Nanobody substitutions against an Enterococcus Pleckstrin homology domain protein

The target is a bacterial Pleckstrin homology domain-containing protein from Enterococcus, possibly just one domain of it. The site spans helices, strands and loops, and mixes hydrophobic side chains with glutamates and accessible backbone groups.

Target sequence: MMNEDGFLQLYTELQKIFSEEDLQELLIYPDDQQRFLVFHQKGMYVLENTAKKPFRYYPTSLLKPCSVYSCAGNFQLVIETIGGHTFKLLFEEQSKAYQVMTALMEIMT

Starting nanobody: QVQLQESGGGLVQAGGSLRLSCAASGRTSGIFGMGWYRQAPGKERELVATIYGQNYELYADSVRGRFTIARDNAKNTVYLQMNSLNPEDTAVYYCNARTFDRRTDEEYDYWGQGTQVTVSS

The predicted pose of the binder on its target:
């Protein structure tokens, strides 16, 4: 689904965090609650649309290995912190979910 | 300034495939998004696909499932794989780069010259 206006608002916040060169290297995933999970090097930045919470940061050492679950014709990739917070990415295709899981597990190791 | 060079357009039969490429040169460090737009005769230029960062892809509904965008940041190059083409995809395809200049706090759009894609029935 195309939502360029929402992404451009996210980009304004990313400019405050990352250098011009780093912006090209980001991995960006929207979750099921309209948050953006942004991965760079060994860290995950969680961004929400509110001015009160610019971002939260988790070094990947504080993330459990992610898991893929199937449910009702969709696939969920679940990312969980050691502290028990969860983030869910939704995919229509199993191959996409596993592709992303593989990419994230490489960052986490 | 950013310069964009498209390639890969041409004439193809309906049901066929083409792969477009666009290479960026110049001040590429500020590019945060690259993509493809198209314009058919008598129509407004419309979004086809864009990619931000390494992986965040947006597609027009009319091409979702048939077209795939990919970016090679090391080469500042974006690709558009177009499958299952139909005559309605006939248009000039333009590469776009979106940049941010921290010195001026301004965003800029840069456009290629365009490459013609013609799909015959």
């Amino acid at each position: 689904m195309m939502n360029e206006d929402g992404f451009l608002q996210l980009y304004t916040e990313l400019q405050k965090i990352f250098s011009e060169e780093d912006l090209q290297e980001l991995l960006i995933y929207p979750d099921d609650q309209q948050r953006f999970l942004v991965f760079h090097q060994k860290g995950m930045y969680v961004l929400e649309n509110t001015a009160k919470k610019p971002f939260r940061y988790y070094p990947t050492s504080l993330l459990k290995p992610c898991s893929v679950y199937s449910c009702a014709g969709n696939f969920q990739l679940v990312i969980e912190t050691i502290g028990g917070h969860t983030f869910k990415l939704l995919f229509e295709e199993q191959s996409k979910a596993y592709q992303v899981m593989t990419a994230l597990m490489e960052i986490m190791t | 300034q950013v310069q964009l060079q498209e390639s890969g357009g041409g004439l193809v039969q309906a049901g066929g495939s083409l792969r477009l490429s666009c290479a960026a040169s110049g001040r590429t460090s500020g590019i945060f998004g690259m993509g493809w737009y198209r314009q058919a005769p008598g129509k407004e230029r419309e979004l086809v696909a864009t990619i931000y960062g390494q992986n965040y892809e947006l597609y027009a509904d009319s091409v979702r499932g048939r077209f795939t965008i990919a970016r090679d940041n090391a080469k500042n190059t974006v690709y558009l794989q177009m499958n299952s083409l139909n005559p309605e995809d006939t248009a000039v395809y333009y590469c776009n780069a979106r940049t941010f200049d921290r010195r001026t706090d301004e965003e800029y759009d840069y456009w290629g010259q365009g490459t013609q894609v013609t799909v015959s029935s």

Structures and outcomes here are computed rather than measured, with every effect reflecting how a model rates the predicted interface. Residues are numbered sequentially along each chain, not by an antibody scheme. Each round alters the running best, initially the starting nanobody, and is judged against it.

Round 1. Binder G53, in CDR2, only grazes target L23, Q24 and L26, while R98, in CDR3, forms a salt bridge with target E4. What do G53->N and R98->I do? They cause a large predicted loss, so the starting design stays. The variant cannot be placed reliably on the target. Removing the positive charge beside E4 may contribute, but the two effects cannot be separated.

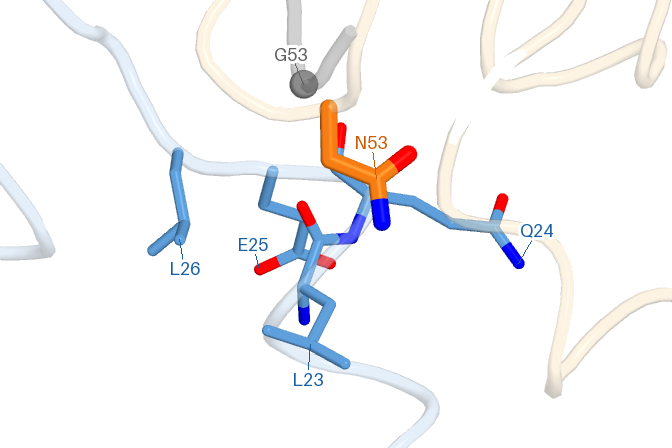
G53->N overlaid on the earlier pose, with the old residue gray, the new one orange, and target L23, Q24, E25 and L26 blue. Dashes in these pictures mark polar contacts in a single prediction; the discussion ignores those that don't recur across predictions.

Round 2. Binder G53 makes little contact, while R102, in CDR3, lies against target E20 and hydrogen bonds to it and to the backbone of Q15 and F18. What follows from G53->L with R102->K? Predicted binding is much stronger, and this becomes the running best. L53 rests against target F7 and Y11, K102 lies along Q15, and binder F32 gains contact with F7 and L8. Leucine plausibly fills hydrophobic space that glycine left empty, though the lysine may share the credit.

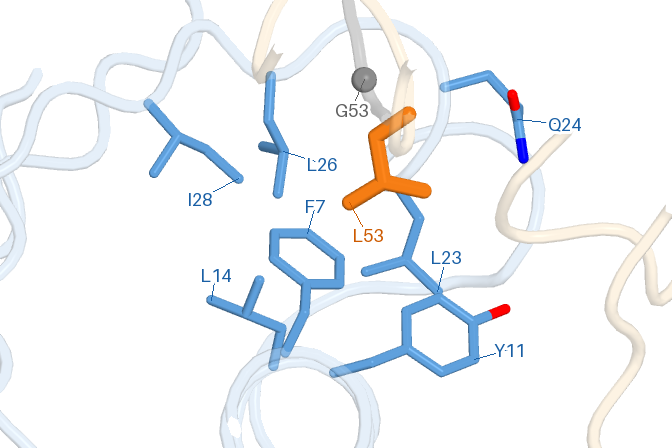
G53->L among target F7, Y11, L23 and L26.

Round 3. Binder L53 now touches target F7 and Y11, and E107, in CDR3, touches target L8. How do L53->N and E107->R fare? The result is a predicted loss, and neither is kept. N53 hydrogen bonds to the backbone of target L23, and R107 to T12 and the backbone of L8. These polar contacts probably fail to repay the lost packing against the aromatic rings.

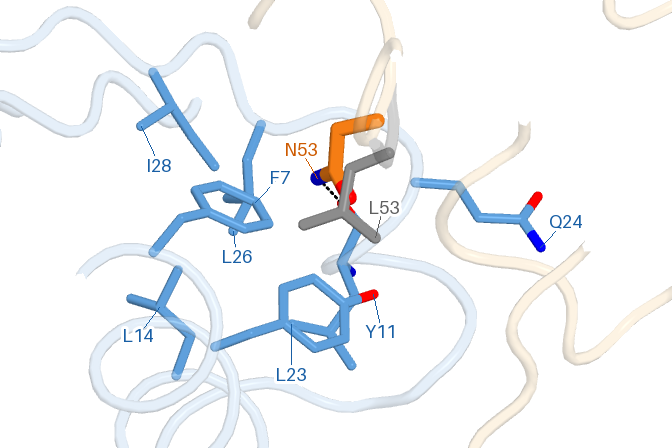
L53->N beside target F7, Y11 and L23.

Round 4. Binder S29, in CDR1, has no consistent partner, whereas L53 meets target F7 and Y11. What happens with S29->V and L53->P? Predicted binding is far weaker, and the pair is dropped. No dependable pose emerges to explain why. Proline restricts the backbone and lacks leucine's reach, so it may distort CDR2.

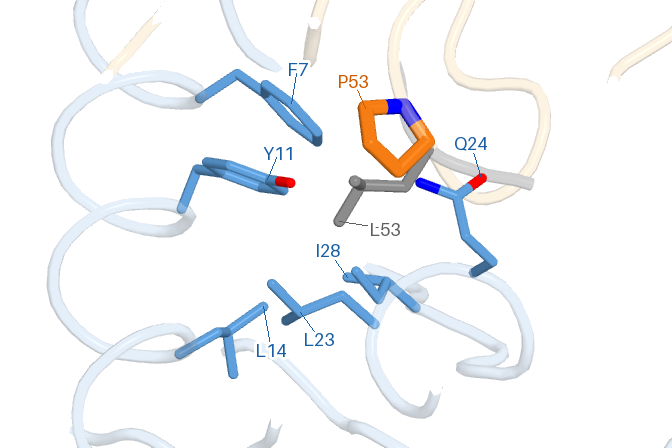
L53->P with target F7, Y11, L23 and I28.

Round 5. Binder T50, in CDR2, scarcely reaches target E4, and E107 sits against target L8. What is the effect of T50->R and E107->F? They bring a predicted gain, and both enter the running best. R50 forms a salt bridge with E4, while F107 covers L8 and T12. Binder Y52 also gains a hydrogen bond to E4 as Y37 loses one. Charge pairing and a ring laid against the helix could each help.

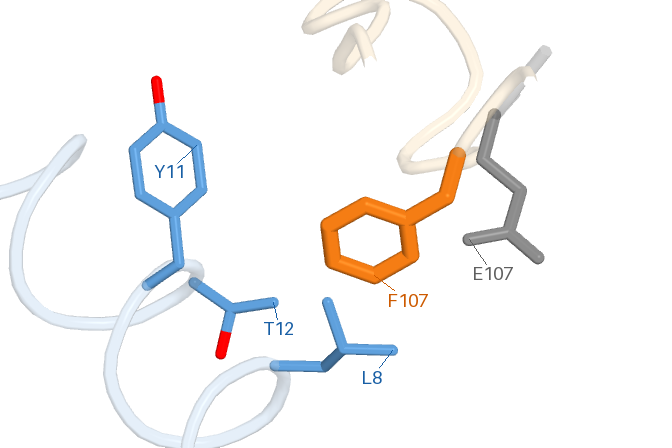
E107->F beside target L8, Y11 and T12.

Round 6. Binder L53 contacts target F7, Y11 and L23, and K102 contacts target Q15. Where do L53->N and K102->R lead? To a large predicted loss, leaving the running best unchanged. N53 touches target I28 and hydrogen bonds to the backbone of L23 and L26, while R102 hydrogen bonds to Q15. As in round 3, an amide seems a poor replacement for leucine in these nonpolar surroundings.

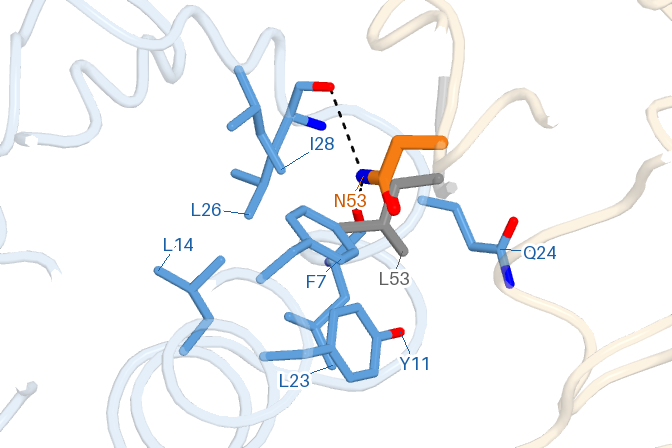
L53->N among target F7, Y11, L23, L26 and I28.

Round 7. Binder F32, in CDR1, lies against target F7, L8 and Y11. Q54, in CDR2, touches target L27 and hydrogen bonds to the backbone of E25 and L26. What comes of F32->I and Q54->Y? Predicted binding weakens sharply, and both are discarded. I32 retains only Y11. Y54 meets target F7, L26, I28 and the backbone of L23, while binder L53 loses F7 and L23, suggesting that the tyrosine competes for leucine's space.

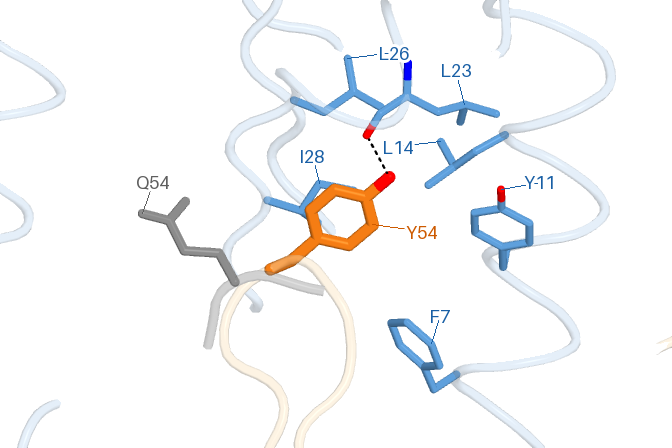
Q54->Y near target F7, L23, L26 and I28, with the old binder overlaid on the new pose.

Round 8. Binder S29 brushes target E20, while Y52, in CDR2, hydrogen bonds to target E4 and touches F7 and L8. How does the design respond to S29->D and Y52->K? It shows a large predicted loss, so the running best stands. The pose is uncertain, but lysine may be unable to replace the ring's packing, and aspartate could repel E20.

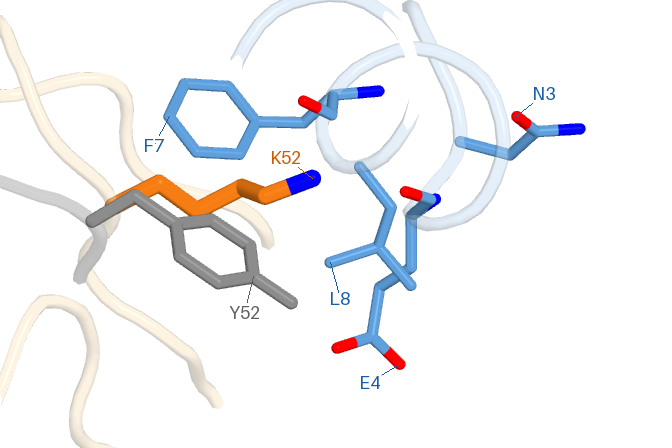
Y52->K overlaid on the earlier pose, near target E4, F7 and L8.

Round 9. In CDR1, binder I31 makes slight contact with target Q24, and F32 meets target F7, L8 and Y11. What do I31->L and F32->M change? Predicted binding is stronger, and both are carried forward. The backbone of L31 hydrogen bonds to Q24, M32 keeps only Y11, and binder F107 now reaches Y11 too. The loop may settle more comfortably, although the contacts alone do not clearly explain the gain.

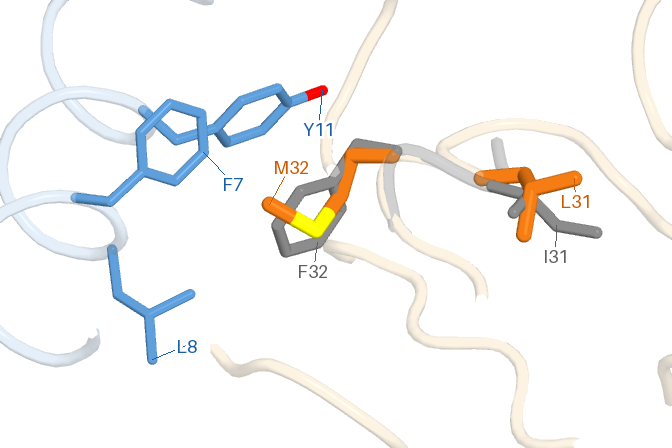
F32->M and I31->L with target F7, L8 and Y11.

Round 10. Binder L53 nestles against target F7, Y11 and L23, and F100, in CDR3, against target Y11, T12 and Q15. What results from L53->I and F100->M? A large predicted loss follows, and neither stays. I53 touches F7, Y11, L26 and I28, and M100 keeps the old partners, but binder F107 loses Y11 and T12, and Y56 loses target P30. Altered branching or the missing ring may unsettle neighbouring side chains.

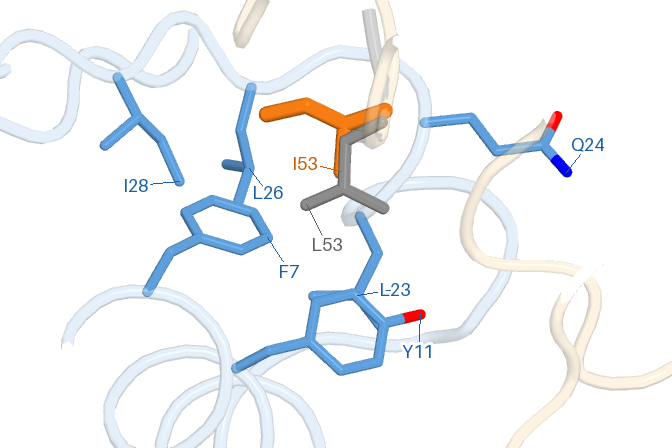
L53->I among target F7, Y11, L26 and I28.

Round 11. With binder L53 and F100 still making those same contacts, sharing target Y11, what do L53->F and F100->S produce? Predicted binding is much weaker, and the running best holds. F53 adds target L14, L26 and I28 to leucine's partners, while S100 only skims Y11 and Q15. The ring at 53 may crowd CDR2, or serine may leave the helix uncovered.

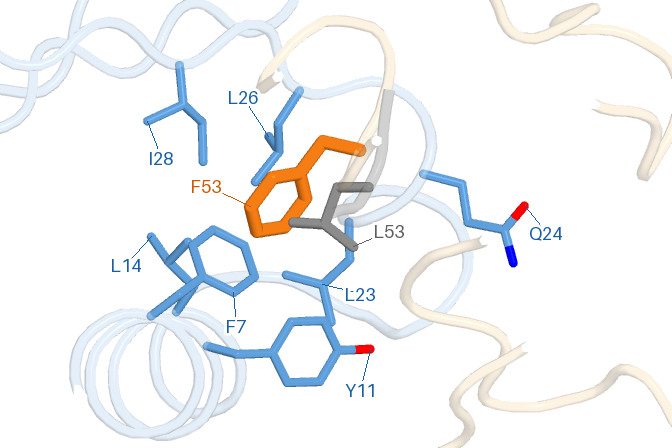
L53->F among target F7, Y11, L14, L23, L26 and I28.

Round 12. Binder R50 pairs with target E4, and F107 spans target L8, Y11 and T12. How do R50->T and F107->Y turn out? The predicted loss is large, and both are set aside. T50 has no lasting contact, and Y107 keeps only L8, adding a hydrogen bond to its backbone. The missing salt bridge is a likely cost, and the hydroxyl may also shift the ring.

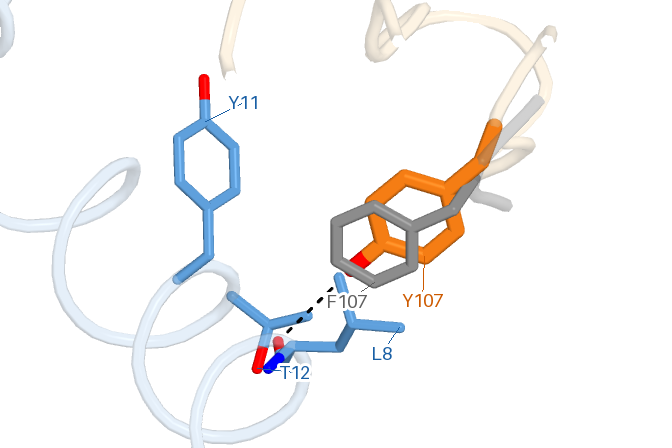
F107->Y beside target L8, Y11 and T12.

Round 13. Binder N55, in CDR2, touches target L27 and hydrogen bonds to the backbone of I28, while F107 covers target L8, Y11 and T12. What about N55->A with F107->G? Predicted binding is far weaker, so neither is adopted. The model finds no trustworthy placement, perhaps because trimming both side chains removes support from strand and helix at once.

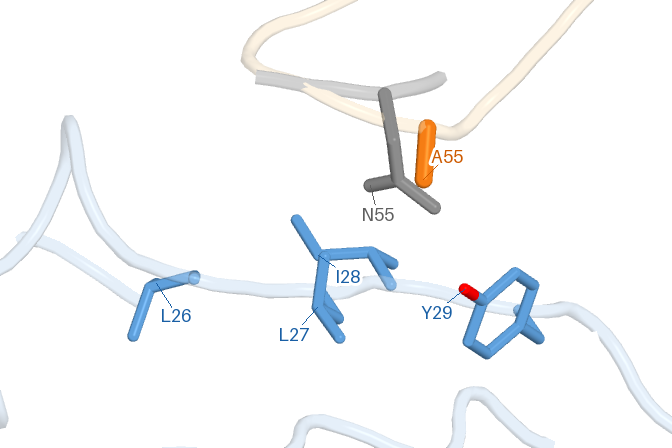
N55->A near target L26, L27, I28 and Y29.

Round 14. In CDR2, binder Y52 engages target E4, F7 and L8, and Y56 rests on target F7, P30 and F36. What is the outcome of Y52->A and Y56->R? It is a large predicted loss with an unresolved pose, and the tyrosines stay. Both rings border F7, so replacing them together probably strips away much of the packing there.

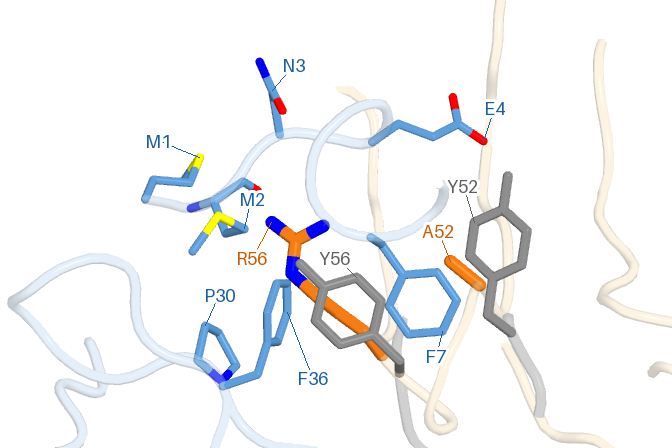
Y56->R and Y52->A overlaid on the earlier pose, near target E4, F7, P30 and F36.

Round 15. Target E4 takes a salt bridge from binder R98 and a hydrogen bond from binder Y52, which also touches target F7 and L8. What happens under Y52->R and R98->I? Predicted binding weakens greatly, and the pair is rejected. No reliable contacts can be read, but an arginine at 52 apparently cannot make up for losing both the ring and the original salt bridge.

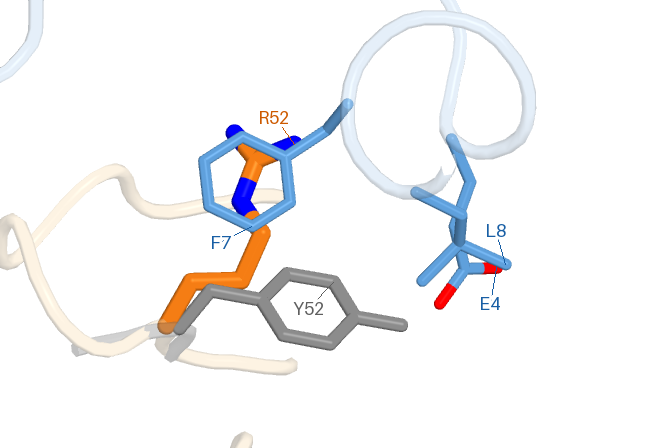
Y52->R overlaid on the earlier pose, near target E4, F7 and L8.

Round 16. The backbone of binder G30, in CDR1, hydrogen bonds to target E20, and Y52 meets target E4, F7 and L8. How do G30->A and Y52->R compare with the running best? They give a large predicted loss and are not retained. The pose is again uncertain, even with R98 present. Arginine may fit poorly at 52, or alanine may restrict CDR1.

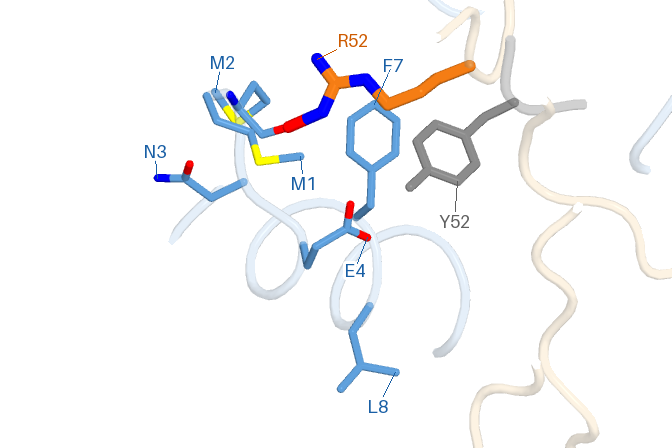
Y52->R beside target N3, E4, F7 and L8.

Round 17. Binder Y52 hydrogen bonds to target E4 and touches F7 and L8, while L53 meets target F7, Y11 and L23. What do Y52->F and L53->T bring? Predicted binding is much weaker, with no convincing pose, and the running best remains. Phenylalanine lacks the hydroxyl for E4, and threonine is shorter and more polar than leucine, so either could be responsible.

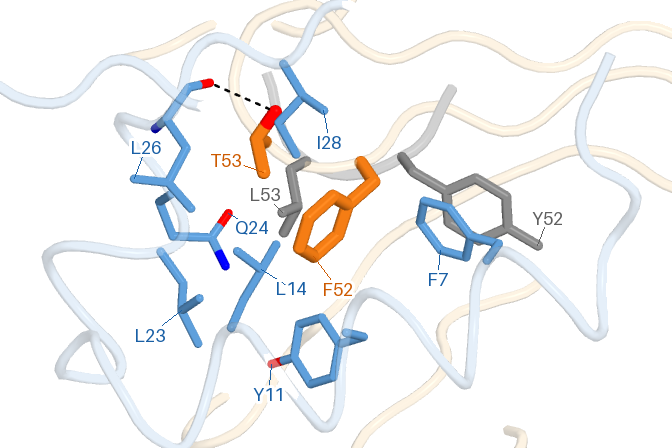
L53->T and Y52->F with target F7, Y11 and L23.

The overall best is the design from round 9, carrying I31->L, F32->M, T50->R, G53->L, R102->K and E107->F. Its predicted binding is much stronger than that of the starting nanobody, and its interface is modelled with confidence.

Final sequence: QVQLQESGGGLVQAGGSLRLSCAASGRTSGLMGMGWYRQAPGKERELVARIYLQNYELYADSVRGRFTIARDNAKNTVYLQMNSLNPEDTAVYYCNARTFDKRTDEFYDYWGQGTQVTVSS

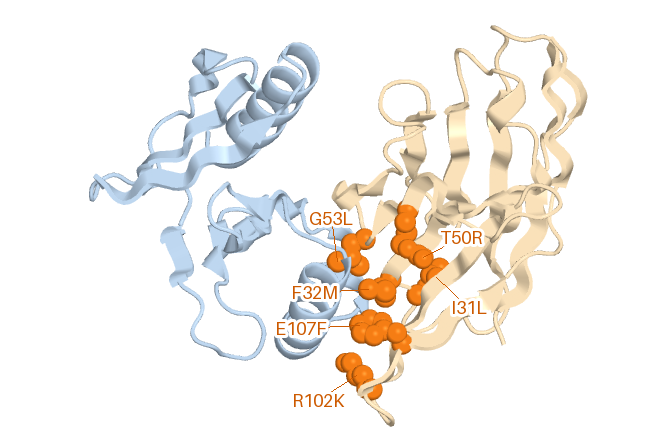
The whole final complex, with the target pale blue, the binder pale orange, and side chains that differ from the start as orange spheres.

The predictions favor a binder that covers the hydrophobic surface around target F7, L8 and Y11 with well-fitting side chains. Because substitutions come in pairs, preferences at single positions remain inferences. Leucine appears to suit binder position 53, against target F7, Y11 and L23. Phenylalanines at 100 and 107 cover the helix, methionine at 32 meets Y11, and tyrosine at 56 reaches F7, P30 and F36.

Around this core, the predictions favor matched polar partners. Target E4 takes salt bridges from binder R50 and R98 and a hydrogen bond from Y52, whose ring also joins the packing. Binder Q54 and N55 bond to the target backbone at E25, L26 and I28, while the CDR1 backbone at 30 and 31 engages target E20 and Q24.

The predictions argue against replacing binder Y52, removing the arginines beside target E4, placing a bulky ring at 54, or shrinking 100 and 107. At 53, designs with polar residues, proline, and even isoleucine or phenylalanine all trail those with leucine, which suggests that extra contacts are worth little unless the surrounding packing is preserved.